# Reshaping a minibinder along the edge of a β-sheet

The surface this 69-residue minibinder covers consists of an exposed β-strand, a neighboring strand and their adjoining loops. It belongs to a gamma-butyrobetaine hydroxylase-like N-terminal domain-containing protein from Gammaproteobacteria.

Target sequence: MYIVNKLHYHTVSKALDIYFDDDQVFTLSCEYLRTHSPSAEVQGHGNQSKDPLNLVLNKQEVAIKKLEPVGHYAVRLIFDDGHDSGLYSWQYLRALSEEKAERWQRYQARIEEYHANQDRIPIKFTP

Starting binder: QKYIEPYKEGGYYLNIDLENNIVWLEKGSDDDDDEIMVYLFPADAEEIDEFKNEDGIKELFEEFKKEVK

Computed backbone of the complex, before any changes:
């Protein structure tokens, strides 16, 4: 369905430009890609939501070390925090791109909720 | 053999992955570069491997470089 013909990673801005063969180009940050990784670690078991079950924290400075194409349908993104289990299909990259504003707003709301609960309850939400 | 060592010349790396049947051209993957470019081609690794010799791979590499410019 969707086909990617070029990936352009900017190391300074930590952003990935994704060129689809329908001539559309989308720019996704490393933080957005990392926090929305399609890996089981992030998505969680049995996830039926568009949002990951697991809330990934503190990835504002994460960078991509390597882009490894897999078949003609996906790319593996290898991050400098050691996360390499996310296989981003062209279809998933397209969904992330088109729904960026909504998914990012929901992620930010979850971050705000997490910090608000941490202030009320002196229990740890650490891995 | 499932791997072929990347053919590299002029800052470009031609990557051939026979296990997954893919080929891609990469530029700027060194730590000092400010960008990494990955160009994905319709040709698969088995088609390229059929012409595998030093001259054949170099010829394909030059053709792929023309397509990304």
């Amino acid at each position: 369905m969707y086909i990617v013909n070029k990936l352009h990673y900017h190391t300074v801005s930590k952003a990935l430009d994704i060129y689809f063969d329908d001539d559309q180009v989308f720019t996704l940050s490393c933080e957005y890609l990392r926090t929305h990784s399609p890996s089981a670690e992030v998505q969680g078991h049995g996830n039926q939501s568009k949002d990951p079950l697991n809330l990934v924290l503190n990835k504002q400075e994460v960078a991509i070390k390597k882009l490894e194409p897999v078949g003609h349908y996906a790319v593996r993104l290898i991050f400098d925090d050691g996360h390499d289990s996310g296989l981003y299909s062209w279809q998933y990259l397209r969904a992330l791109s088109e729904e960026k504003a909504e998914r990012w707003q929901r992620y930010q709301a979850r971050i705000e909720e997490y910090h608000a609960n941490q202030d009320r309850i002196p229990i740890k939400f650490t891995p | 053999q499932k791997y072929i060592e990347p053919y590299k010349e002029g800052g470009y790396y031609l990557n051939i992955d026979l296990e997954n049947n893919i080929v891609w051209l990469e530029k700027g993957s060194d730590d000092d570069d400010d960008e990494i470019m990955v160009y994905l081609f319709p040709a698969d690794a088995e088609e390229i491997d059929e012409f595998k010799n030093e001259d054949g791979i170099k010829e394909l590499f030059e053709e792929f470089k023309k397509e990304v410019k």

All structures and binding outcomes here are computed predictions, presumably sensible estimates but not experimental measurements.

Initially, the binder's fourth strand pairs with target N5 to Y9, while its third strand lies against target P69 to H72. Each trial modifies the best design so far and is compared with it. Swaps always refer to the binder, and target residues are marked as such.

## I22Q + V38Q

Third-strand I22 rests against target P69 to H72, and fourth-strand V38 pairs with the backbone of target L7. Can glutamine replace both?

The variant ranks far lower, with no reliable binding pose. Losing two β-branched, hydrophobic side chains may weaken both strands, though their effects cannot be separated here.

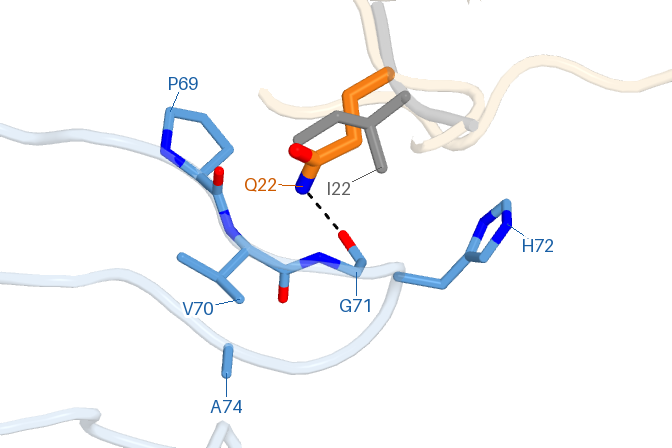
I22Q beside target P69 to H72, with the old side chain gray, the new one orange and target residues blue. These views use one predicted model apiece and draw its polar contacts as dashes; only those that persist from model to model count as bonds in the text.

## I22K + D34K + M37V

I22 covers target P69 to H72, loop residue D34 hydrogen-bonds through its backbone to target T11, and fourth-strand M37 touches target K6 and H8. What do two lysines and a valine do?

The calculation disfavors them. K34 and V37 preserve the old contacts, while K22 trades its packing for a hydrogen bond to the target G71 backbone. That lost packing is a plausible cause.

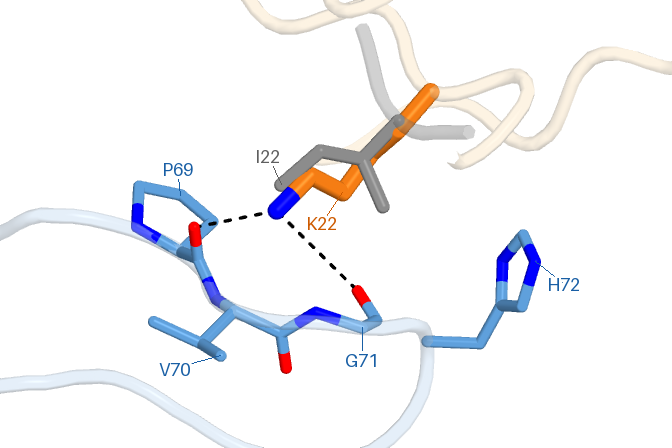
I22K beside target P69, V70, G71 and H72.

## E35D + F41I

Loop residue E35 touches and hydrogen-bonds to target H8, while F41, in another loop, grazes target H72. How do smaller side chains fare?

This design ranks higher and is carried forward. D35 keeps the bond to target H8, nestles against H8 to H10 and bonds to the T11 backbone. I41 makes no lasting contact. The shorter acid probably fits better, although it is not tested alone.

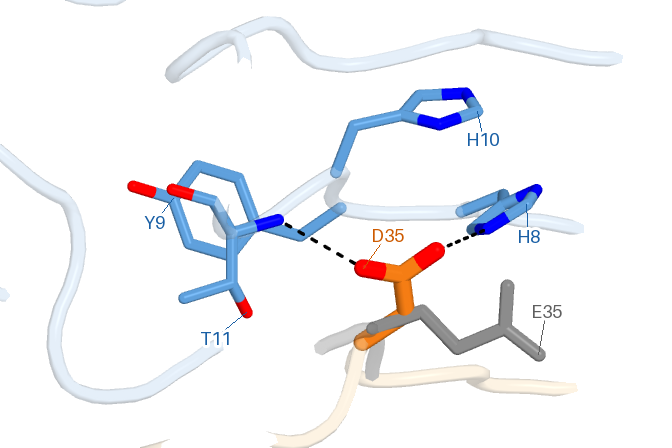
E35D beside target H8, Y9, H10 and T11.

## D34S + I36S

D34 now only brushes target T11. Fourth-strand I36 pairs with the backbone of target Y9 and leans on Y9 and L67. Will serines serve?

The result is a much poorer predicted binder, which the model cannot place reliably. The likelier culprit is I36S, since serine is too small and polar to cover that hydrophobic patch.

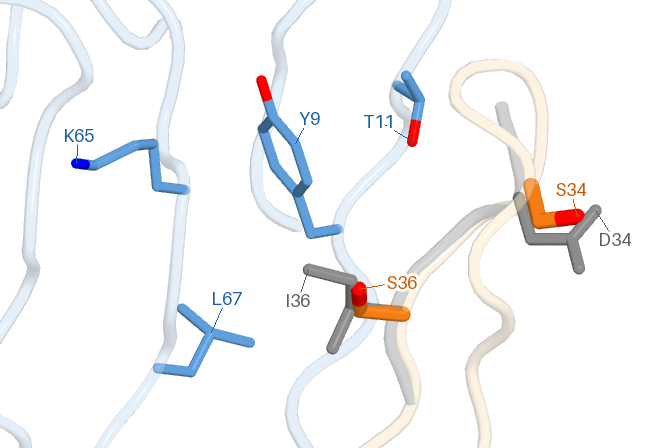
I36S + D34S near target Y9, T11, K65 and L67.

## D35L

D35 lies against target H8 to H10, hydrogen-bonding to H8 and the T11 backbone. Can similarly shaped leucine take over?

It underperforms badly in silico, and no trustworthy pose emerges. Leucine's side chain cannot hydrogen-bond, so this lone swap suggests that the site needs polar chemistry.

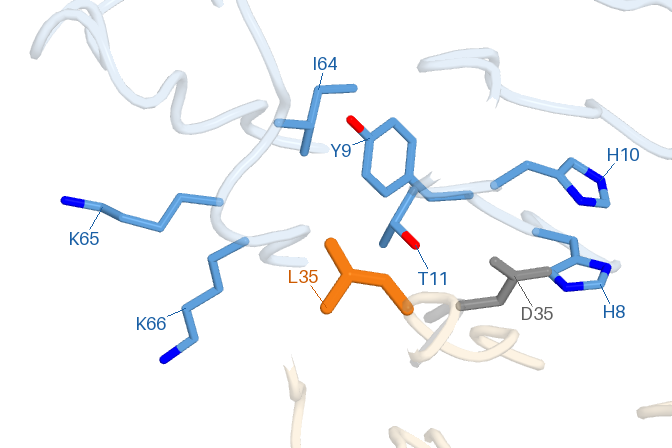
D35L near target H8 to T11 and I64 to K66.

## V38A + Y39W

In the fourth strand, V38 pairs with target L7 and Y39 lies against target K6. What happens when one shrinks and the other grows?

The ranking is essentially unchanged, and the swaps are not adopted. Both contacts survive, probably because alanine offers the same backbone and tryptophan another aromatic face.

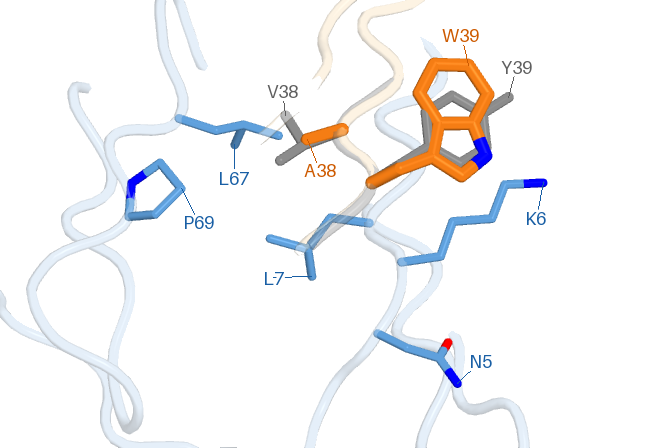
V38A + Y39W near target N5 to L7, L67 and P69.

## N21K + W24L

In the third strand, N21 hydrogen-bonds through its backbone to target H72, and W24 rests on target P69. How do lysine and leucine compare?

The pair ranks worse. L24 still reaches target P69, but K21 disengages, binder N20 loses its bond to target H72, and binder I22 leaves target G71. Either swap could be loosening the hold on this loop.

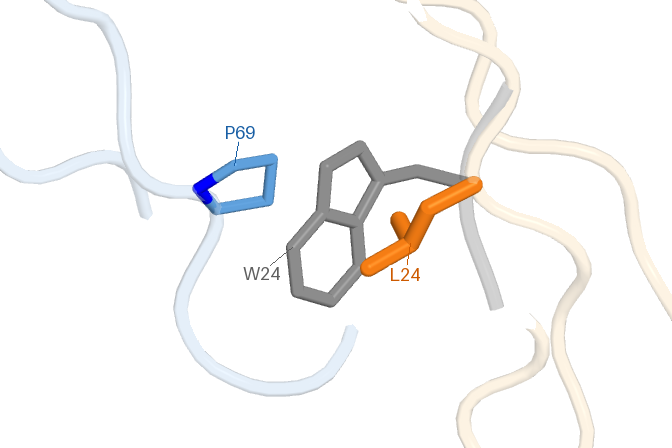
W24L beside target P69.

## I22T

I22 spans target P69 to H72. What follows if it becomes threonine?

The calculation favors the swap, and it stays. T22 sits against target P69 and G71 and hydrogen-bonds to the G71 backbone. Target H72 exchanges its bond with binder N20 for one with D44. Lysine also bonded to target G71, but compact, β-branched threonine does so while retaining packing, which may explain its advantage.

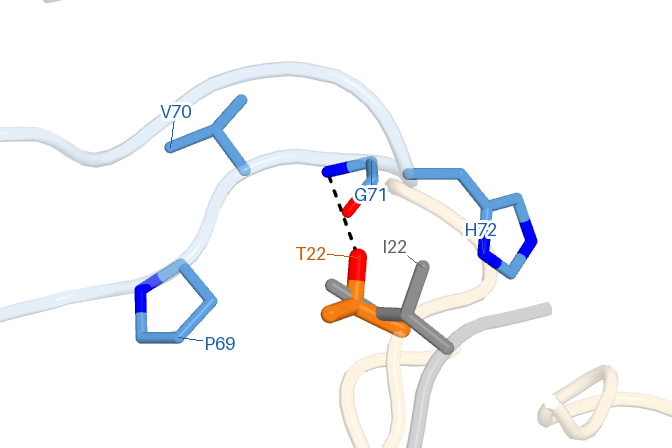
I22T beside target P69, V70, G71 and H72.

## E62Y + K69Q

Neither E62, in the binder's second helix, nor its terminal K69 steadily touches the target. Does changing them matter?

The variant outperforms the best design so far in silico and replaces it. Neither new residue engages the target, so contacts do not explain the gain.

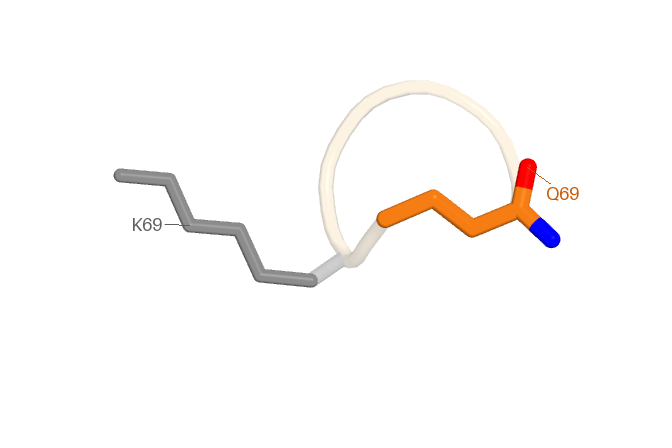
K69Q, with no target residue close enough to draw.

## E5R + W24F

Loop residue E5 has no steady target partner, while W24 rests on target P69. What comes of a charge reversal and a smaller ring?

This design ranks much lower and is set aside. F24 keeps the proline contact and R5 makes none. Elsewhere, binder M37 loses target K6 and D44 loses target H72, while V38 and L40 gain packing. These mixed shifts do not clearly account for the drop.

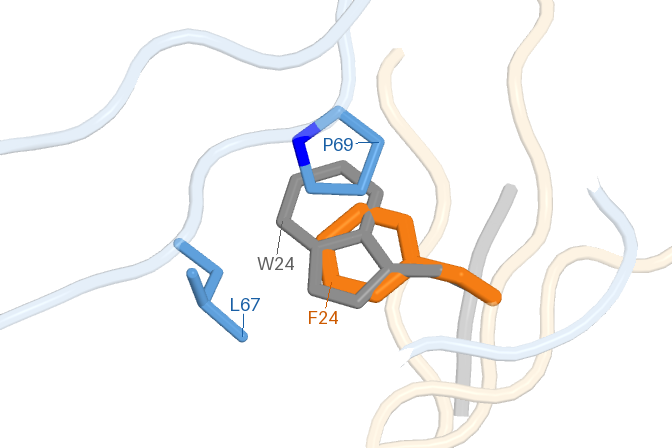
W24F near target L67 and P69.

## D34G + M37E + P42L

D34's backbone bonds to target T11, M37 touches target K6 and H8, and loop residue P42 has no regular partner. How does this trio of swaps fare?

It yields a poorer predicted binder, despite a salt bridge from E37 to target K6 and packing between L42 and target H72. G34 keeps its bond, but binder N21 loses its own to target H72. Adding glycine and removing proline may make the loops too flexible.

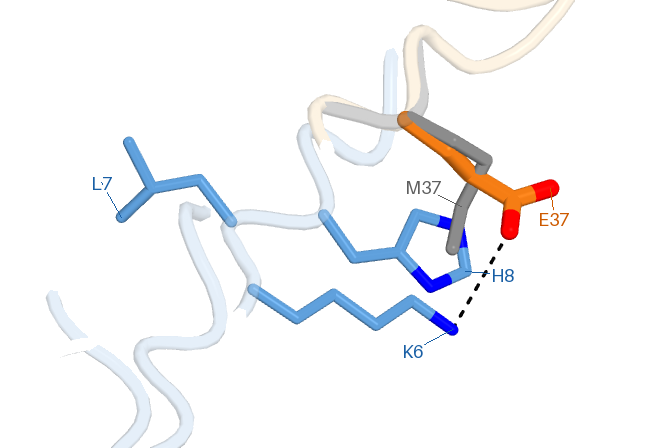
M37E beside target K6, L7 and H8.

## M37Q + A43S

M37 lies across target K6 and H8, and loop residue A43 skims target H72. Do polar replacements suit them?

They are strongly disfavored by the calculation. Q37 still touches target H8 but hydrogen-bonds to K6 instead of packing against it. S43 meets target H72, which loses its bond to binder D44. Methionine's nonpolar surface may matter, but the size of the loss is unexplained.

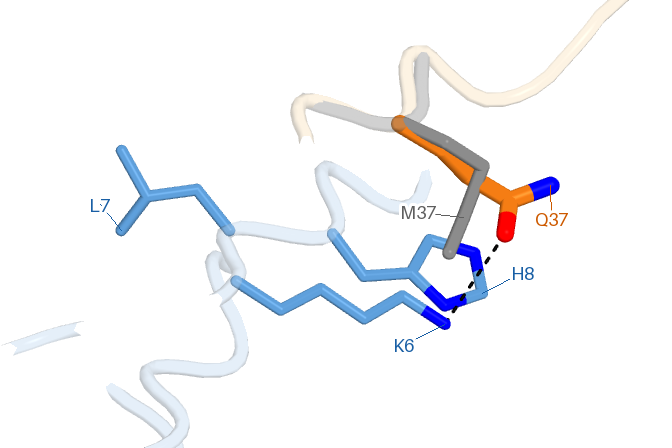
M37Q beside target K6, L7 and H8.

## N15H + W24F + D49N

N15, in the second strand, and D49, in the first helix, make no steady target contact; W24 covers target P69. How does phenylalanine fare in this company?

The design ranks better, and all three swaps are kept. F24 stays on target P69, while H15 and N49 remain unengaged. Binder N20 now pairs with the target G71 backbone, as T22 gives up its bond there and touches target V70. Since W24F also appears in the unfavorable trial with E5R, its accompanying swaps probably tip the balance.

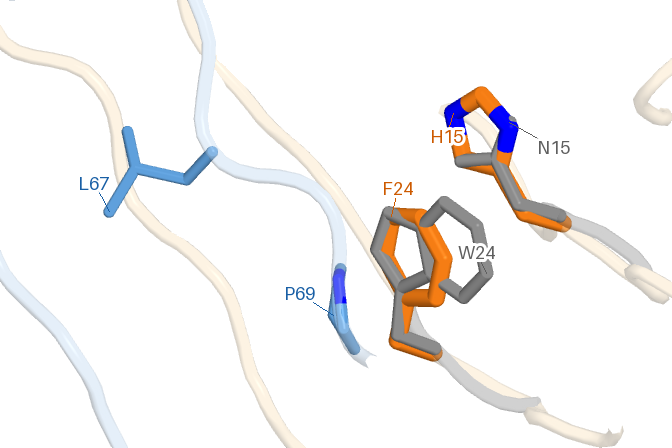
W24F + N15H, with target L67 and P69 drawn.

## V38Q

V38 pairs with the backbone of target L7. What does glutamine do here on its own?

It ranks lower. Yet Q38 keeps the pairing, bonds to the target L67 backbone and touches target L67 and P69, and binder D17 no longer crowds like-charged target E68. Valine and alanine are both small and nonpolar, so perhaps a larger polar group is costly to bury here.

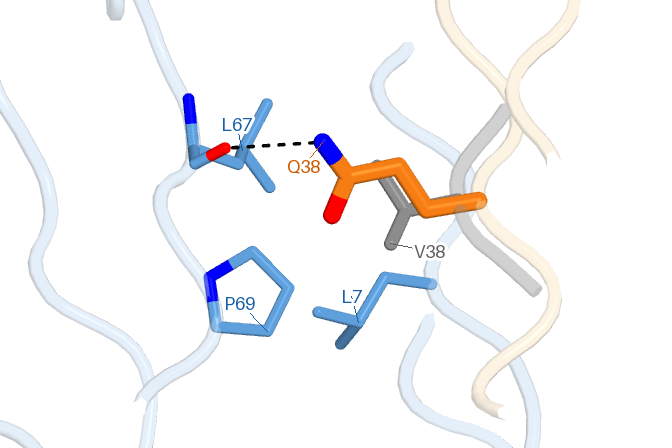
V38Q near target L7, L67 and P69.

## F24K + D33K

F24 rests on target P69, and loop residue D33 only grazes target T11. Can both become lysine?

The variant underperforms severely in silico, leaving its pose uncertain. Tryptophan, phenylalanine and leucine all offer the proline a hydrophobic surface, so a charge at position 24 is the likelier problem, though D33K may contribute.

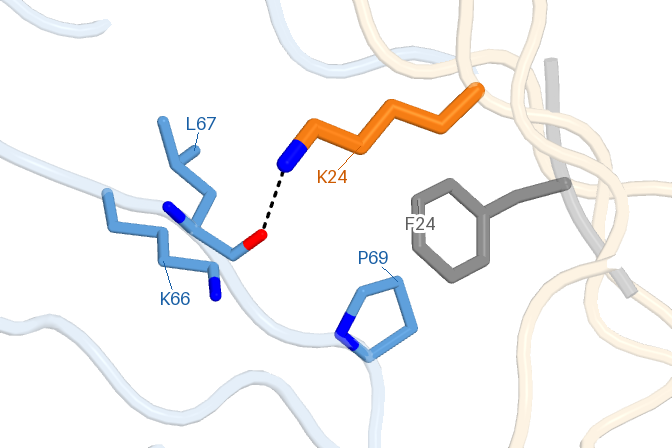
F24K near target K66, L67 and P69.

## N20Q + M37E + A43F

Loop residue N20 hydrogen-bonds to target E68, touches V70 and pairs with G71. M37 contacts target K6 and H8, and A43's backbone bonds to target H72. What do these swaps bring?

The combination ranks worse. Q20 loses the bond to target E68, and F43 only brushes target H72, which bonds to binder D44 instead. E37 again forms a salt bridge with target K6, apparently too little to offset the losses.

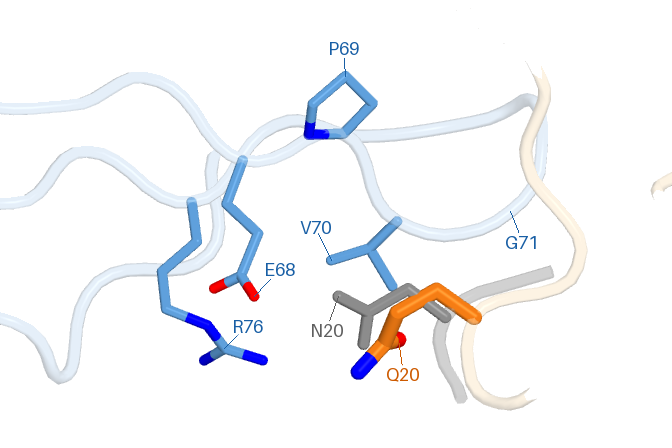
N20Q near target E68 to G71 and R76.

## The final design and what the target wants

The best design overall carries N15H + I22T + W24F + E35D + F41I + D49N + E62Y + K69Q. It ranks far above the start, with a confidently predicted interface.

Final binder: QKYIEPYKEGGYYLHIDLENNTVFLEKGSDDDDDDIMVYLIPADAEEINEFKNEDGIKELFYEFKKEVQ

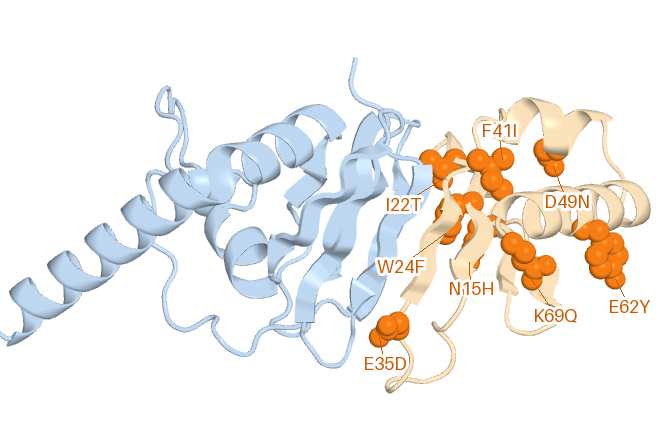
The final complex, with the target pale blue, the binder pale orange and side chains that differ from the start as orange spheres.

The predictions favor a binder strand paired with target N5, L7 and Y9. Along it, they favor hydrophobic I36 against target Y9 and L67, methionine at 37, a small nonpolar residue at 38 and an aromatic at 39. L40, never swapped, covers target V4, P69 and W90. Just before the strand, aspartate at 35 supplies hydrogen bonds to target H8 and T11.

Around target E68 to H72, the favored arrangement has asparagines at 20 and 21, threonine at 22 and an aromatic ring at 24. The clearest things to avoid, each disfavored alone, are leucine at 35 and glutamine at 38. Combined swaps also caution against long polar residues at 22, lysine at 24, serine at 36 and polar residues at 37, even when they add a hydrogen bond or salt bridge.